# Mutating a minibinder against LptE

The target was the LPS-assembly lipoprotein LptE from Burkholderiales.

Target sequence: MPGRRALMASLLAGAGLGACGFKLRGATELPFSRIALAGFAPHSPLAEELRRTLAHSAEVVASPAQAQVVLFALSDRRERSVVASTTAGQVRELTLRVRLEFKLATPGGRELIAPTELLLSRDMSYTETFALGKEYEEAQLMKAMQTDIVEQLMRRLAHVKGLAG

Starting binder sequence: MSELERLIIRFRELFFQMLAAEEKLEAAERNGDPDAEEIRVEYFRIEQEQMDVLDQIPAALERHRRAEEASQ

Predicted structure:
């Protein structure tokens, strides 16, 4: 019977294959060659993914003085809200959110993108008993939302105006 | 204990550590605790470790499946 093992394998395979598979996205072309990140907390998983993604298309420099643009994290948050629980206090439904507020400016302070919020949310049902299912599903949803935010951010960076001027 | 079992245990440990860190962060922010930023950094460290474990599970699952097939 492949029940629990198939469920674990299906969850892992579905998440992995559905997200990335054999399709590789080409590097997003950016209108700048050097970017610095500022305001991200140490160890931020979003910042780490963003650095890796940016590195395909630009040099991520440590100092704003070496950059053409500086991307500022104004807020970088993960949120969980209990939507429903049993009378015994067991969680039944959660809303998961990933929230990034950012802006983009030149090192001299000229604003290229005004403070902008990217917010994604997903609801999930939570049950008490599984080997790896719902806890793993939550982690996958958080990671997928983070990747989506990084992709949305890259698209905004690709369309930035005013650098030449 | 197999590699897959170790990863599952670690993943679950990190999941509950992340929940506890989130509760601690929420309380610190609500109470104006001066350590709120340090708590947020620790929350992110835990989340990054959990994502690192998450990334290892597909390969470990495949290795576990092959080992079970070889033992039959």
């Amino acid at each position: 019977m492949p029940g629990r093992r198939a469920l674990m394998a299906s969850l892992l395979a579905g998440a992995g294959l559905g997200a990335c598979g054999f399709k590789l996205r080409g590097a997003t072309e950016l209108p700048f060659s050097r970017i610095a990140l500022a305001g991200f907390a140490p160890h931020s998983p979003l910042a780490e993914e963003l650095r890796r993604t940016l590195a395909h298309s630009a040099e991520v420099v440590a100092s704003p003085a070496q950059a053409q643009v500086v991307l500022f994290a104004l807020s970088d948050r993960r949120e969980r809200s209990v939507v429903a629980s049993t009378t015994a206090g067991q969680v039944r439904e959660l809303t998961l959110r990933v929230r990034l507020e950012f802006k983009l400016a030149t090192p001299g302070g000229r604003e290229l993108i005004a403070p902008t919020e990217l917010l994604l949310s997903r609801d999930m049902s939570y049950t008490e008993t599984f080997a790896l299912g719902k806890e793993y599903e939550e982690a996958q949803l958080m990671k997928a939302m983070q990747t989506d935010i990084v992709e949305q951010l890259m698209r905004r960076l690709a369309h930035v105006k005013g650098l030449a001027g | 204990m197999s590699e897959l079992e170790r990863l599952i245990i670690r993943f679950r440990e990190l999941f509950f550590q992340m929940l506890a860190a989130e509760e601690k962060l929420e309380a610190a922010e609500r109470n104006g605790d001066p350590d709120a930023e340090e708590i947020r950094v620790e929350y992110f460290r835990i989340e990054q470790e959990q994502m690192d474990v998450l990334d290892q599970i597909p390969a470990a699952l495949e290795r576990h499946r092959r080992a079970e097939e070889a033992s039959q």

All structures and binding effects described here were predicted by computation, and none was measured.

## Mutant 1: F15->Y

F15 lay in the binder's first helix. Its contacts could not be assigned, because the starting design had no dependable placement on the target. With F15->Y, the predicted association with the target improved, and this mutant became the template, the best design so far and the basis for further mutation.

Y15 packed against target E135 and hydrogen-bonded to target E138. The added hydroxyl probably gave the side chain a polar tip suited to this acidic stretch of helix.

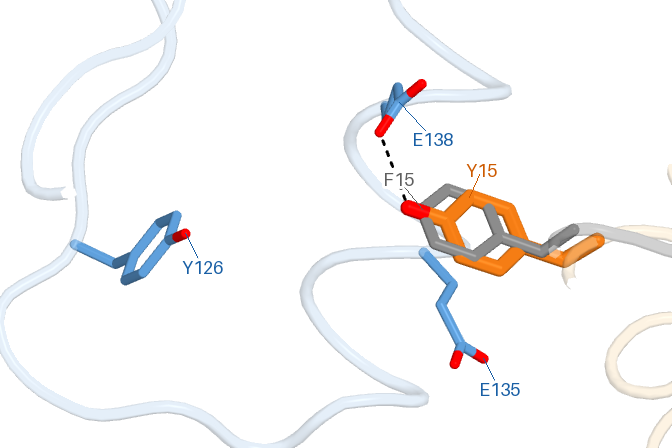
F15->Y near target Y126, E135 and E138, with the old side chain gray, the new one orange and the target's residues blue. Each close-up shows one of several predicted models, with close polar atoms joined by dashes; the discussion ignores those that don't recur across predictions.

## Mutant 2: F11->L

F11, one turn earlier in the first helix, rested on target E135, Y136 and A139. F11->L greatly improved predicted binding and was carried into the template.

L11 touched only target Y136. Elsewhere, binder R12 gained packing on target E135 and binder Y43 on target R78, while binder R40 lost a hydrogen bond to the backbone of target D76. Removing the rigid ring may have let the neighbouring R12 settle against the target.

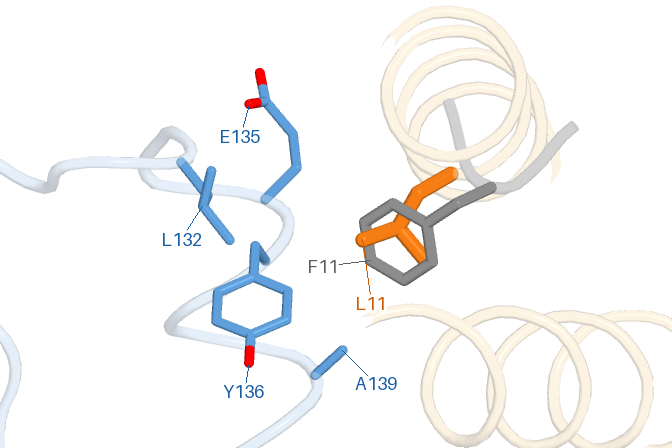
F11->L beside target L132, E135, Y136 and A139.

## Mutant 3: L54->W

L54, in the binder's second helix, packed against Y136, A139, Q140 and K143 on a target helix. In the L54->W mutant, predicted recognition of the target was far poorer than in the template, so leucine stayed.

The binder no longer had a reliable docking position. The large indole was probably too bulky for the space that leucine filled.

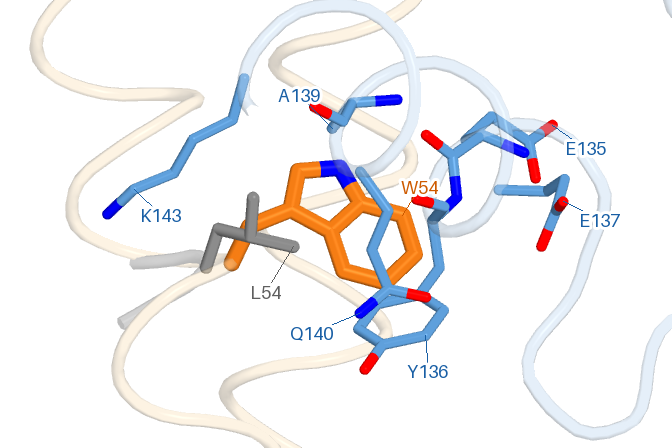
L54->W laid onto the template's pose, near target Y136, A139, Q140 and K143.

## Mutant 4: F44->K

F44, also in the second helix, lay against target loop residues A41, H43, S44 and P45 and strand residue D76. After F44->K, the binder was predicted to bind much less readily, and the mutation was dropped.

No convincing arrangement of the complex emerged. A slender, charged lysine presumably could not replace the broad nonpolar face of the ring, even with an aspartate nearby.

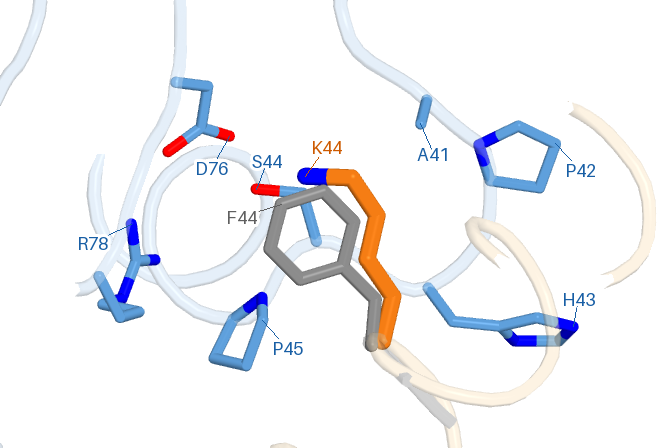
F44->K overlaid on the template's pose, with target A41, H43, S44, P45 and D76.

## Mutant 5: L54->F

Phenylalanine was tried in place of the leucine that contacted target Y136, A139, Q140 and K143. The computed verdict on L54->F was an impaired binder, and the template was unchanged.

F54 reached the same target residues. Binder Q48 left target P45, packing on target H43 and hydrogen-bonding to target H43 and E48. These new bonds brought no net benefit. The milder loss than with tryptophan suggested that the site grew less accommodating as the ring grew larger.

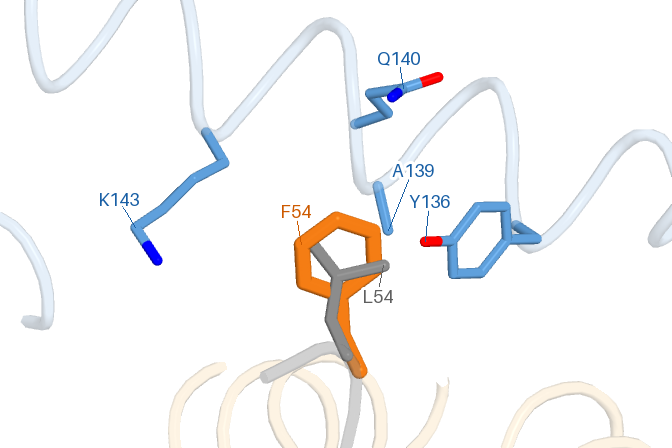
L54->F against target Y136, A139, Q140 and K143.

## Mutant 6: R45->Y

Binder R45, in the second helix, packed on H43 in the target loop. The predicted outcome of R45->Y was a steep decline in binding, so arginine was retained.

Y45 still packed on target H43, although binder Q48 lost its contact with target P45. Arginine's flexibility or charge may have mattered, but the contacts did not account for so large an effect.

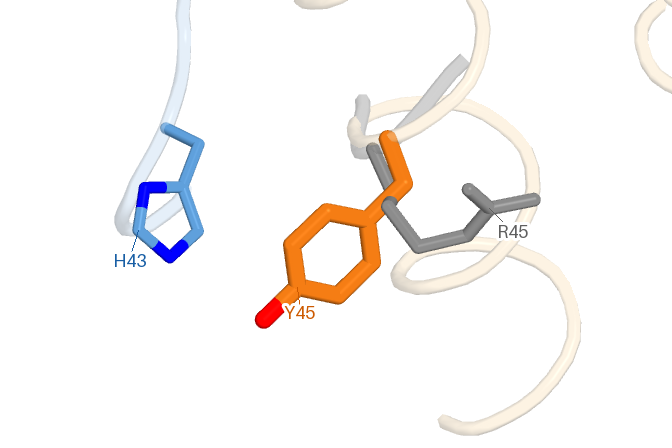
R45->Y beside target H43, with the old binder laid onto the new pose.

## Mutant 7: E29->I

E29, late in the first helix, formed a salt bridge with target R77. With E29->I, the modelled association seemed to hold, and the template stayed as it was.

I29 only grazed target R77. The salt bridge apparently contributed little, as is common for charge pairs that water can readily reach.

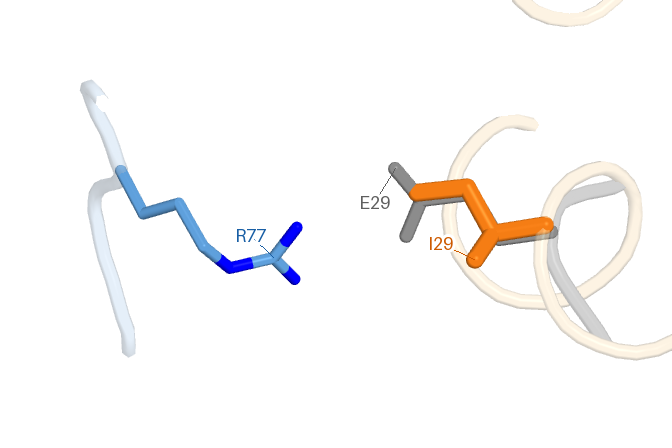
E29->I next to target R77.

## Mutant 8: Y15->K

In the template, Y15 hydrogen-bonded to target R80, Y126 and E138 and packed on target E135 and E138. Y15->K did not appreciably move predicted binding and was not adopted.

K15 kept the packing and the bond to target Y126. It formed a salt bridge with target E138 but also brought its positive charge close to target R80, and these effects may have cancelled. Both tyrosine and lysine offered a hydrogen-bond donor that the original phenylalanine lacked.

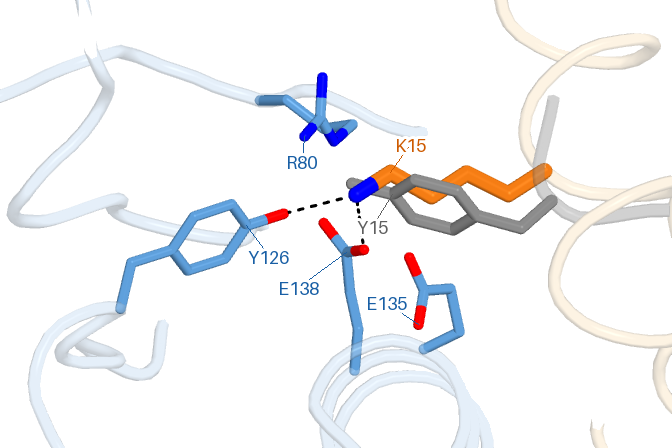
Y15->K among target R80, Y126, E135 and E138.

## Mutant 9: R12->I

R12, in the first helix, packed against target E135 and formed a salt bridge with it. In the R12->I mutant, computed recognition fell far below that of the template, which kept its arginine.

The binder could no longer be placed with confidence. Isoleucine, shorter and uncharged, probably could neither reach nor complement the glutamate.

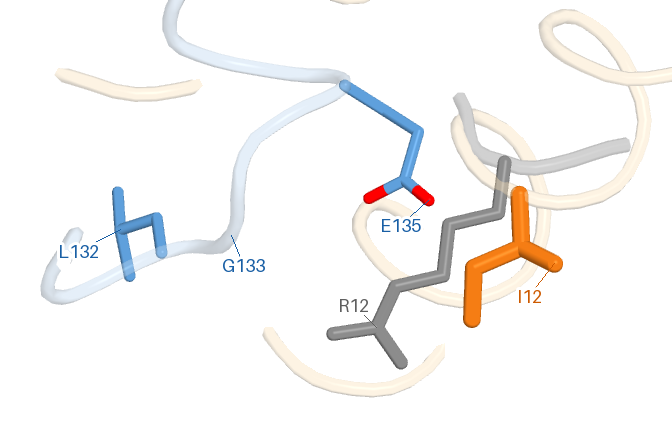
R12->I superposed on the template's pose, near target L132, G133 and E135.

## Mutant 10: L54->E

A glutamate replaced the leucine seated against target Y136, A139, Q140 and K143. With L54->E in place, the binder was expected to bind far less readily, and the mutation was discarded.

The model gave no trustworthy binding position. Although target K143 offered a possible partner, burying a carboxylate beside target Y136 and A139 was probably too costly. Position 54 appeared to need nonpolar character as well as moderate size.

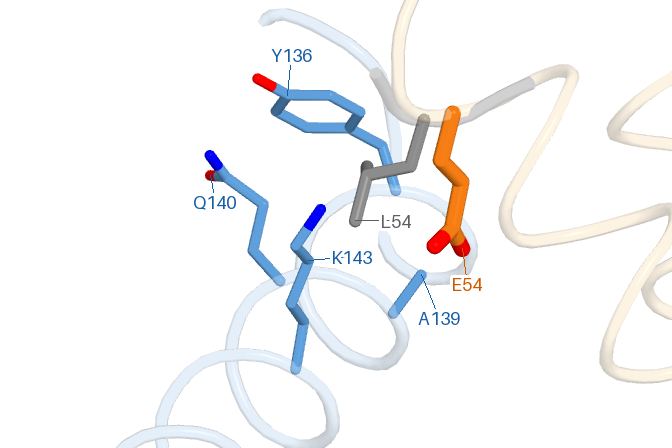
L54->E set onto the template's pose, with target Y136, A139, Q140 and K143.

## Mutant 11: E47->V

E47, in the second helix, packed on target P45 and R78 and formed a salt bridge with the latter. The predicted verdict on E47->V was an improved binder, and it joined F15->Y and F11->L in the template.

V47 kept both packing contacts without the salt bridge. Binder E22 gained packing on target R80, while binder Y43 lost its contact with target R78. A compact nonpolar group may have suited the proline ring and the arginine's hydrocarbon stem better than a carboxylate did.

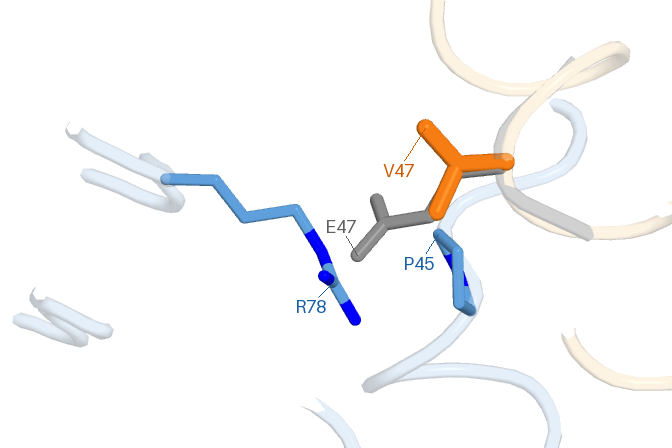
E47->V beside target P45 and R78.

## Mutant 12: R40->E

R40, in the second helix, made only glancing contact with target A41. The computed outcome of R40->E was essentially no change in binding, and the template was kept.

E40 brushed the same alanine just as lightly. The position probably lay too far toward the edge of the interface for a charge reversal to matter.

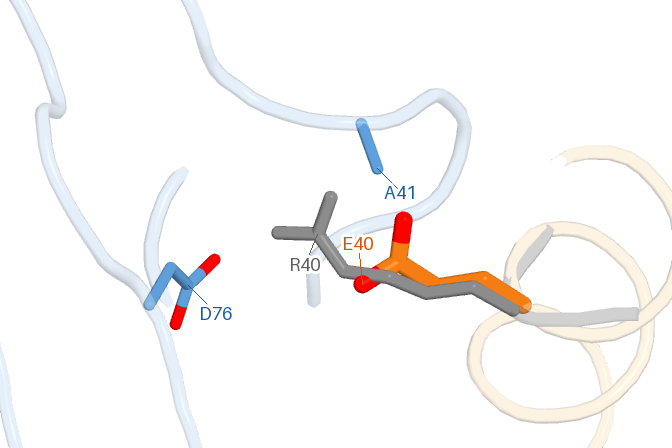
R40->E near target A41 and D76.

## Mutant 13: L11->F

This mutation restored the original phenylalanine where L11 packed on target Y136. With L11->F, the predicted association deteriorated, so leucine remained.

F11 again contacted target E135, Y136 and A139, and binder R12 lost its packing on target E135. This mirrored mutant 2 and supported the idea that the ring hindered its neighbour.

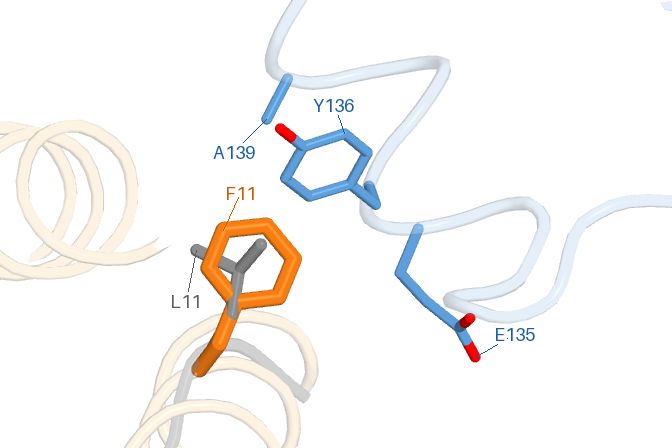
L11->F against target E135, Y136 and A139.

## Mutant 14: F44->R

Arginine replaced the ring that covered target A41, H43, S44, P45 and D76. F44->R severely impaired modelled binding and was not carried forward.

R44 packed on target A41 and H43 and hydrogen-bonded to the backbone of target P42, but missed the ring's other partners. Binder E29 lost its salt bridge with target R77, and binder V41 and R45 came away from target P42 and H43, respectively. As with lysine, a flexible cation seemed a poor substitute for a ring that braced the whole loop.

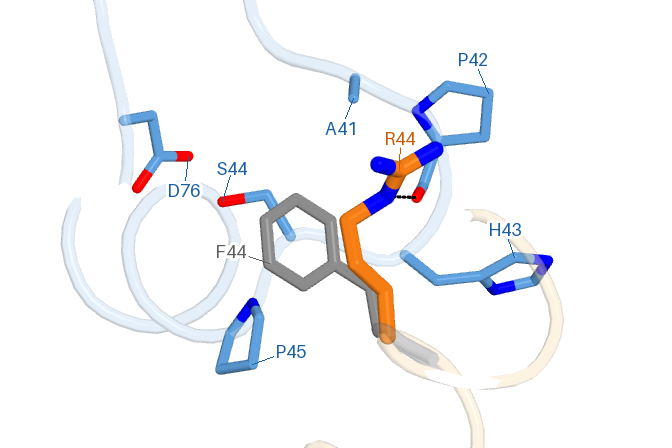
F44->R with target A41, P42, H43, S44, P45 and D76.

## Mutant 15: L11->M

Methionine was tried at L11, whose sole packing partner was target Y136. In the L11->M mutant, predicted recognition was about equal to that of the template, which was left unchanged.

M11 touched target E135, Y136 and A139, just as phenylalanine had, yet binder R12 kept its packing. The trouble with phenylalanine therefore seemed to lie in its rigid bulk, since a flexible chain reached the same residues without penalty.

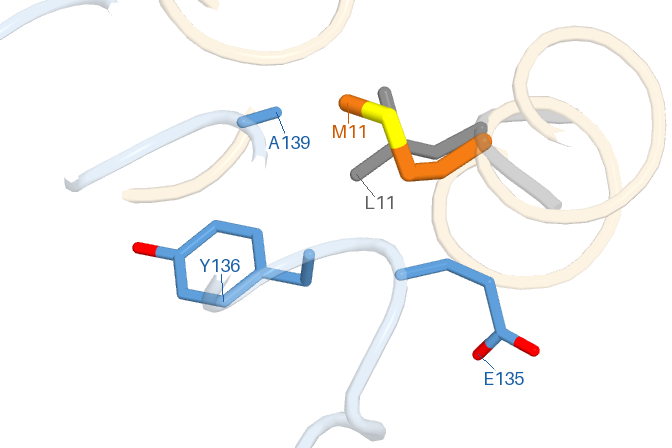
L11->M alongside target E135, Y136 and A139.

## Mutant 16: V47->N

V47 sat against target P45 and R78. Following V47->N, the binder was predicted to bind much less readily, and valine was kept.

The binder docked in a different way, with N47 hydrogen-bonding to the backbone of target R78 and R80 and packing on target E79. The amide may have favored the strand's backbone over the nonpolar contact with target P45. Both polar residues tried here fared worse than valine.

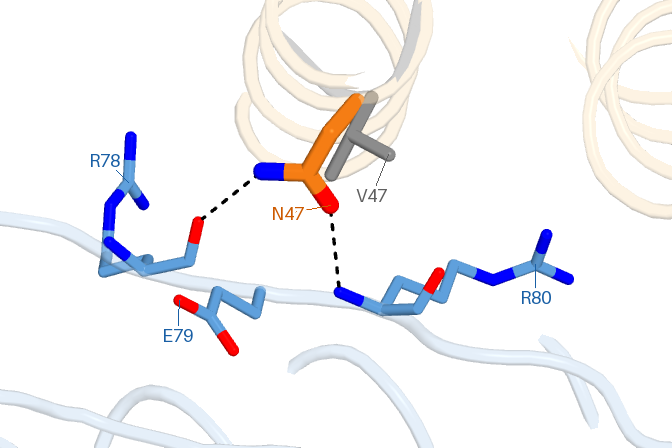
V47->N near target R78, E79 and R80, with the old binder laid onto the new pose.

## Mutant 17: L61->A

L61, late in the second helix, had no persistent contact with the target. The modelled verdict on L61->A was an equivalent binder, and the template stood.

A61 had no lasting partner either, and binder Y43 regained packing on target R78 without evident benefit. Shortening a side chain outside the interface apparently cost little.

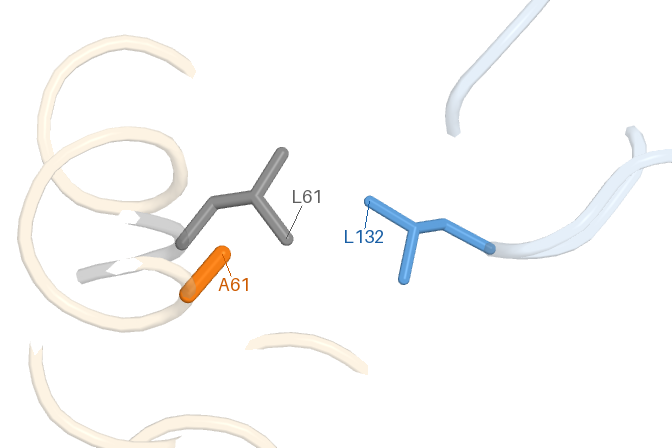
L61->A in the vicinity of target L132.

## Mutant 18: D55->N

D55, next to L54 in the second helix, formed a salt bridge with target K143. The predicted outcome of D55->N was a sharp decline in binding, so aspartate stayed.

N55 held no stable contact, and the binder shifted on the target. Binder F44 lost its packing on target D76, as did binder Q48 on target P45. Because asparagine is close to aspartate in size, the missing charge was the likely cause.

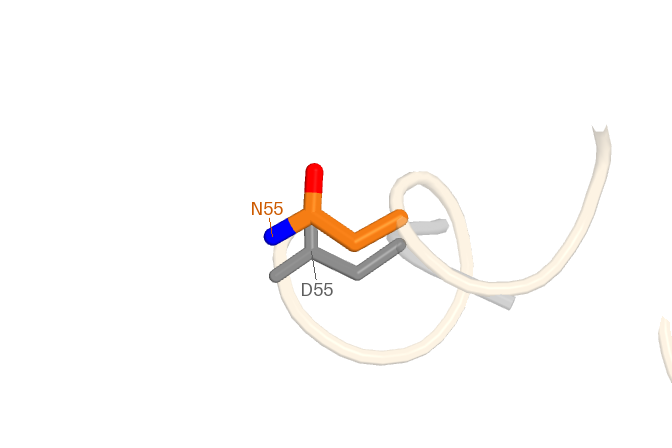
D55->N, with the old binder laid onto the new pose and no target residue close enough to be drawn.

## Mutant 19: V41->A

Binder V41, in the second helix, packed on target P42. With V41->A, the computed association seemed to hold, and the mutation was not taken up.

Binder A41 still touched the proline, suggesting that a methyl group was enough for this contact.

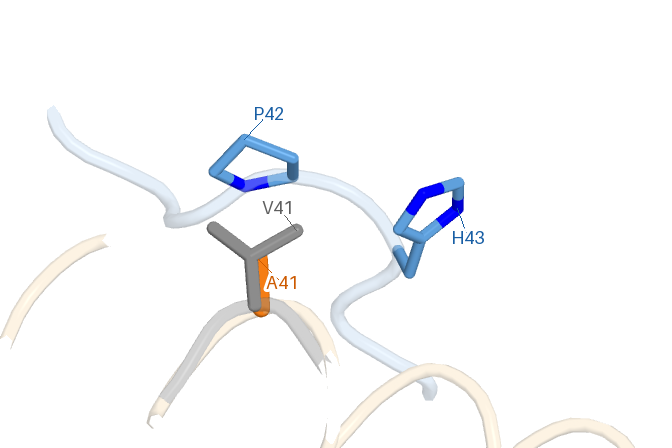
V41->A beside target P42 and H43.

## The final design

The best design carried F11->L, F15->Y and E47->V. It was predicted to bind far better than the starting design, and its interface was modelled with confidence.

Final binder sequence: MSELERLIIRLRELYFQMLAAEEKLEAAERNGDPDAEEIRVEYFRIVQEQMDVLDQIPAALERHRRAEEASQ

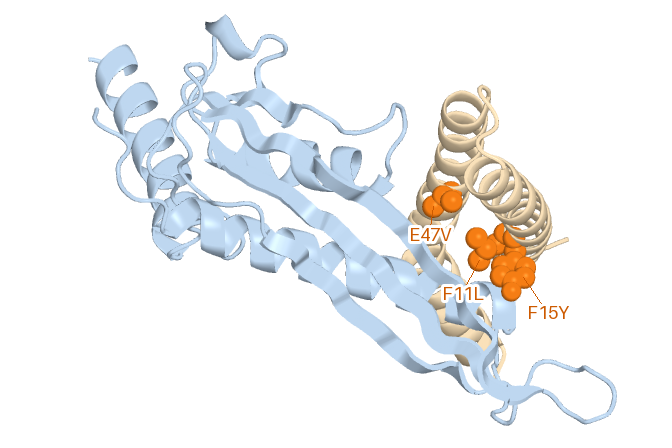
The final complex, with the target pale blue, the binder pale orange and the side chains that differ from the start as orange spheres.

## What the predictions favored against LptE

Along the target helix spanning E135 to K143, the predictions favored aliphatic packing flanked by polar partners. Binder position 54 did best with leucine, while aromatic rings and glutamate were disfavored. Position 11 accepted leucine or methionine in preference to phenylalanine. Position 15 suited a donor for target E138, either tyrosine or lysine. Binder R12 against target E135 and binder D55 against target K143 both appeared important, as an uncharged replacement at either was very costly.

At the target loop from A41 to P45 and the adjacent strand, the predictions favored phenylalanine at binder position 44 over lysine or arginine, and compact, nonpolar valine at 47 over glutamate or asparagine. Arginine at 45 was strongly preferred to tyrosine, for unclear reasons. Binder positions 29, 40, 41 and 61 each tolerated the substitution tried.

Extra contacts were no guarantee of better predicted binding, and salt bridges differed in value: those at binder positions 29 and 47 were dispensable, whereas the one at 55 was not. The predictions argued above all for keeping that charge and R12, avoiding rings at 11 and 54, and keeping polar side chains out of 44, 47 and 54.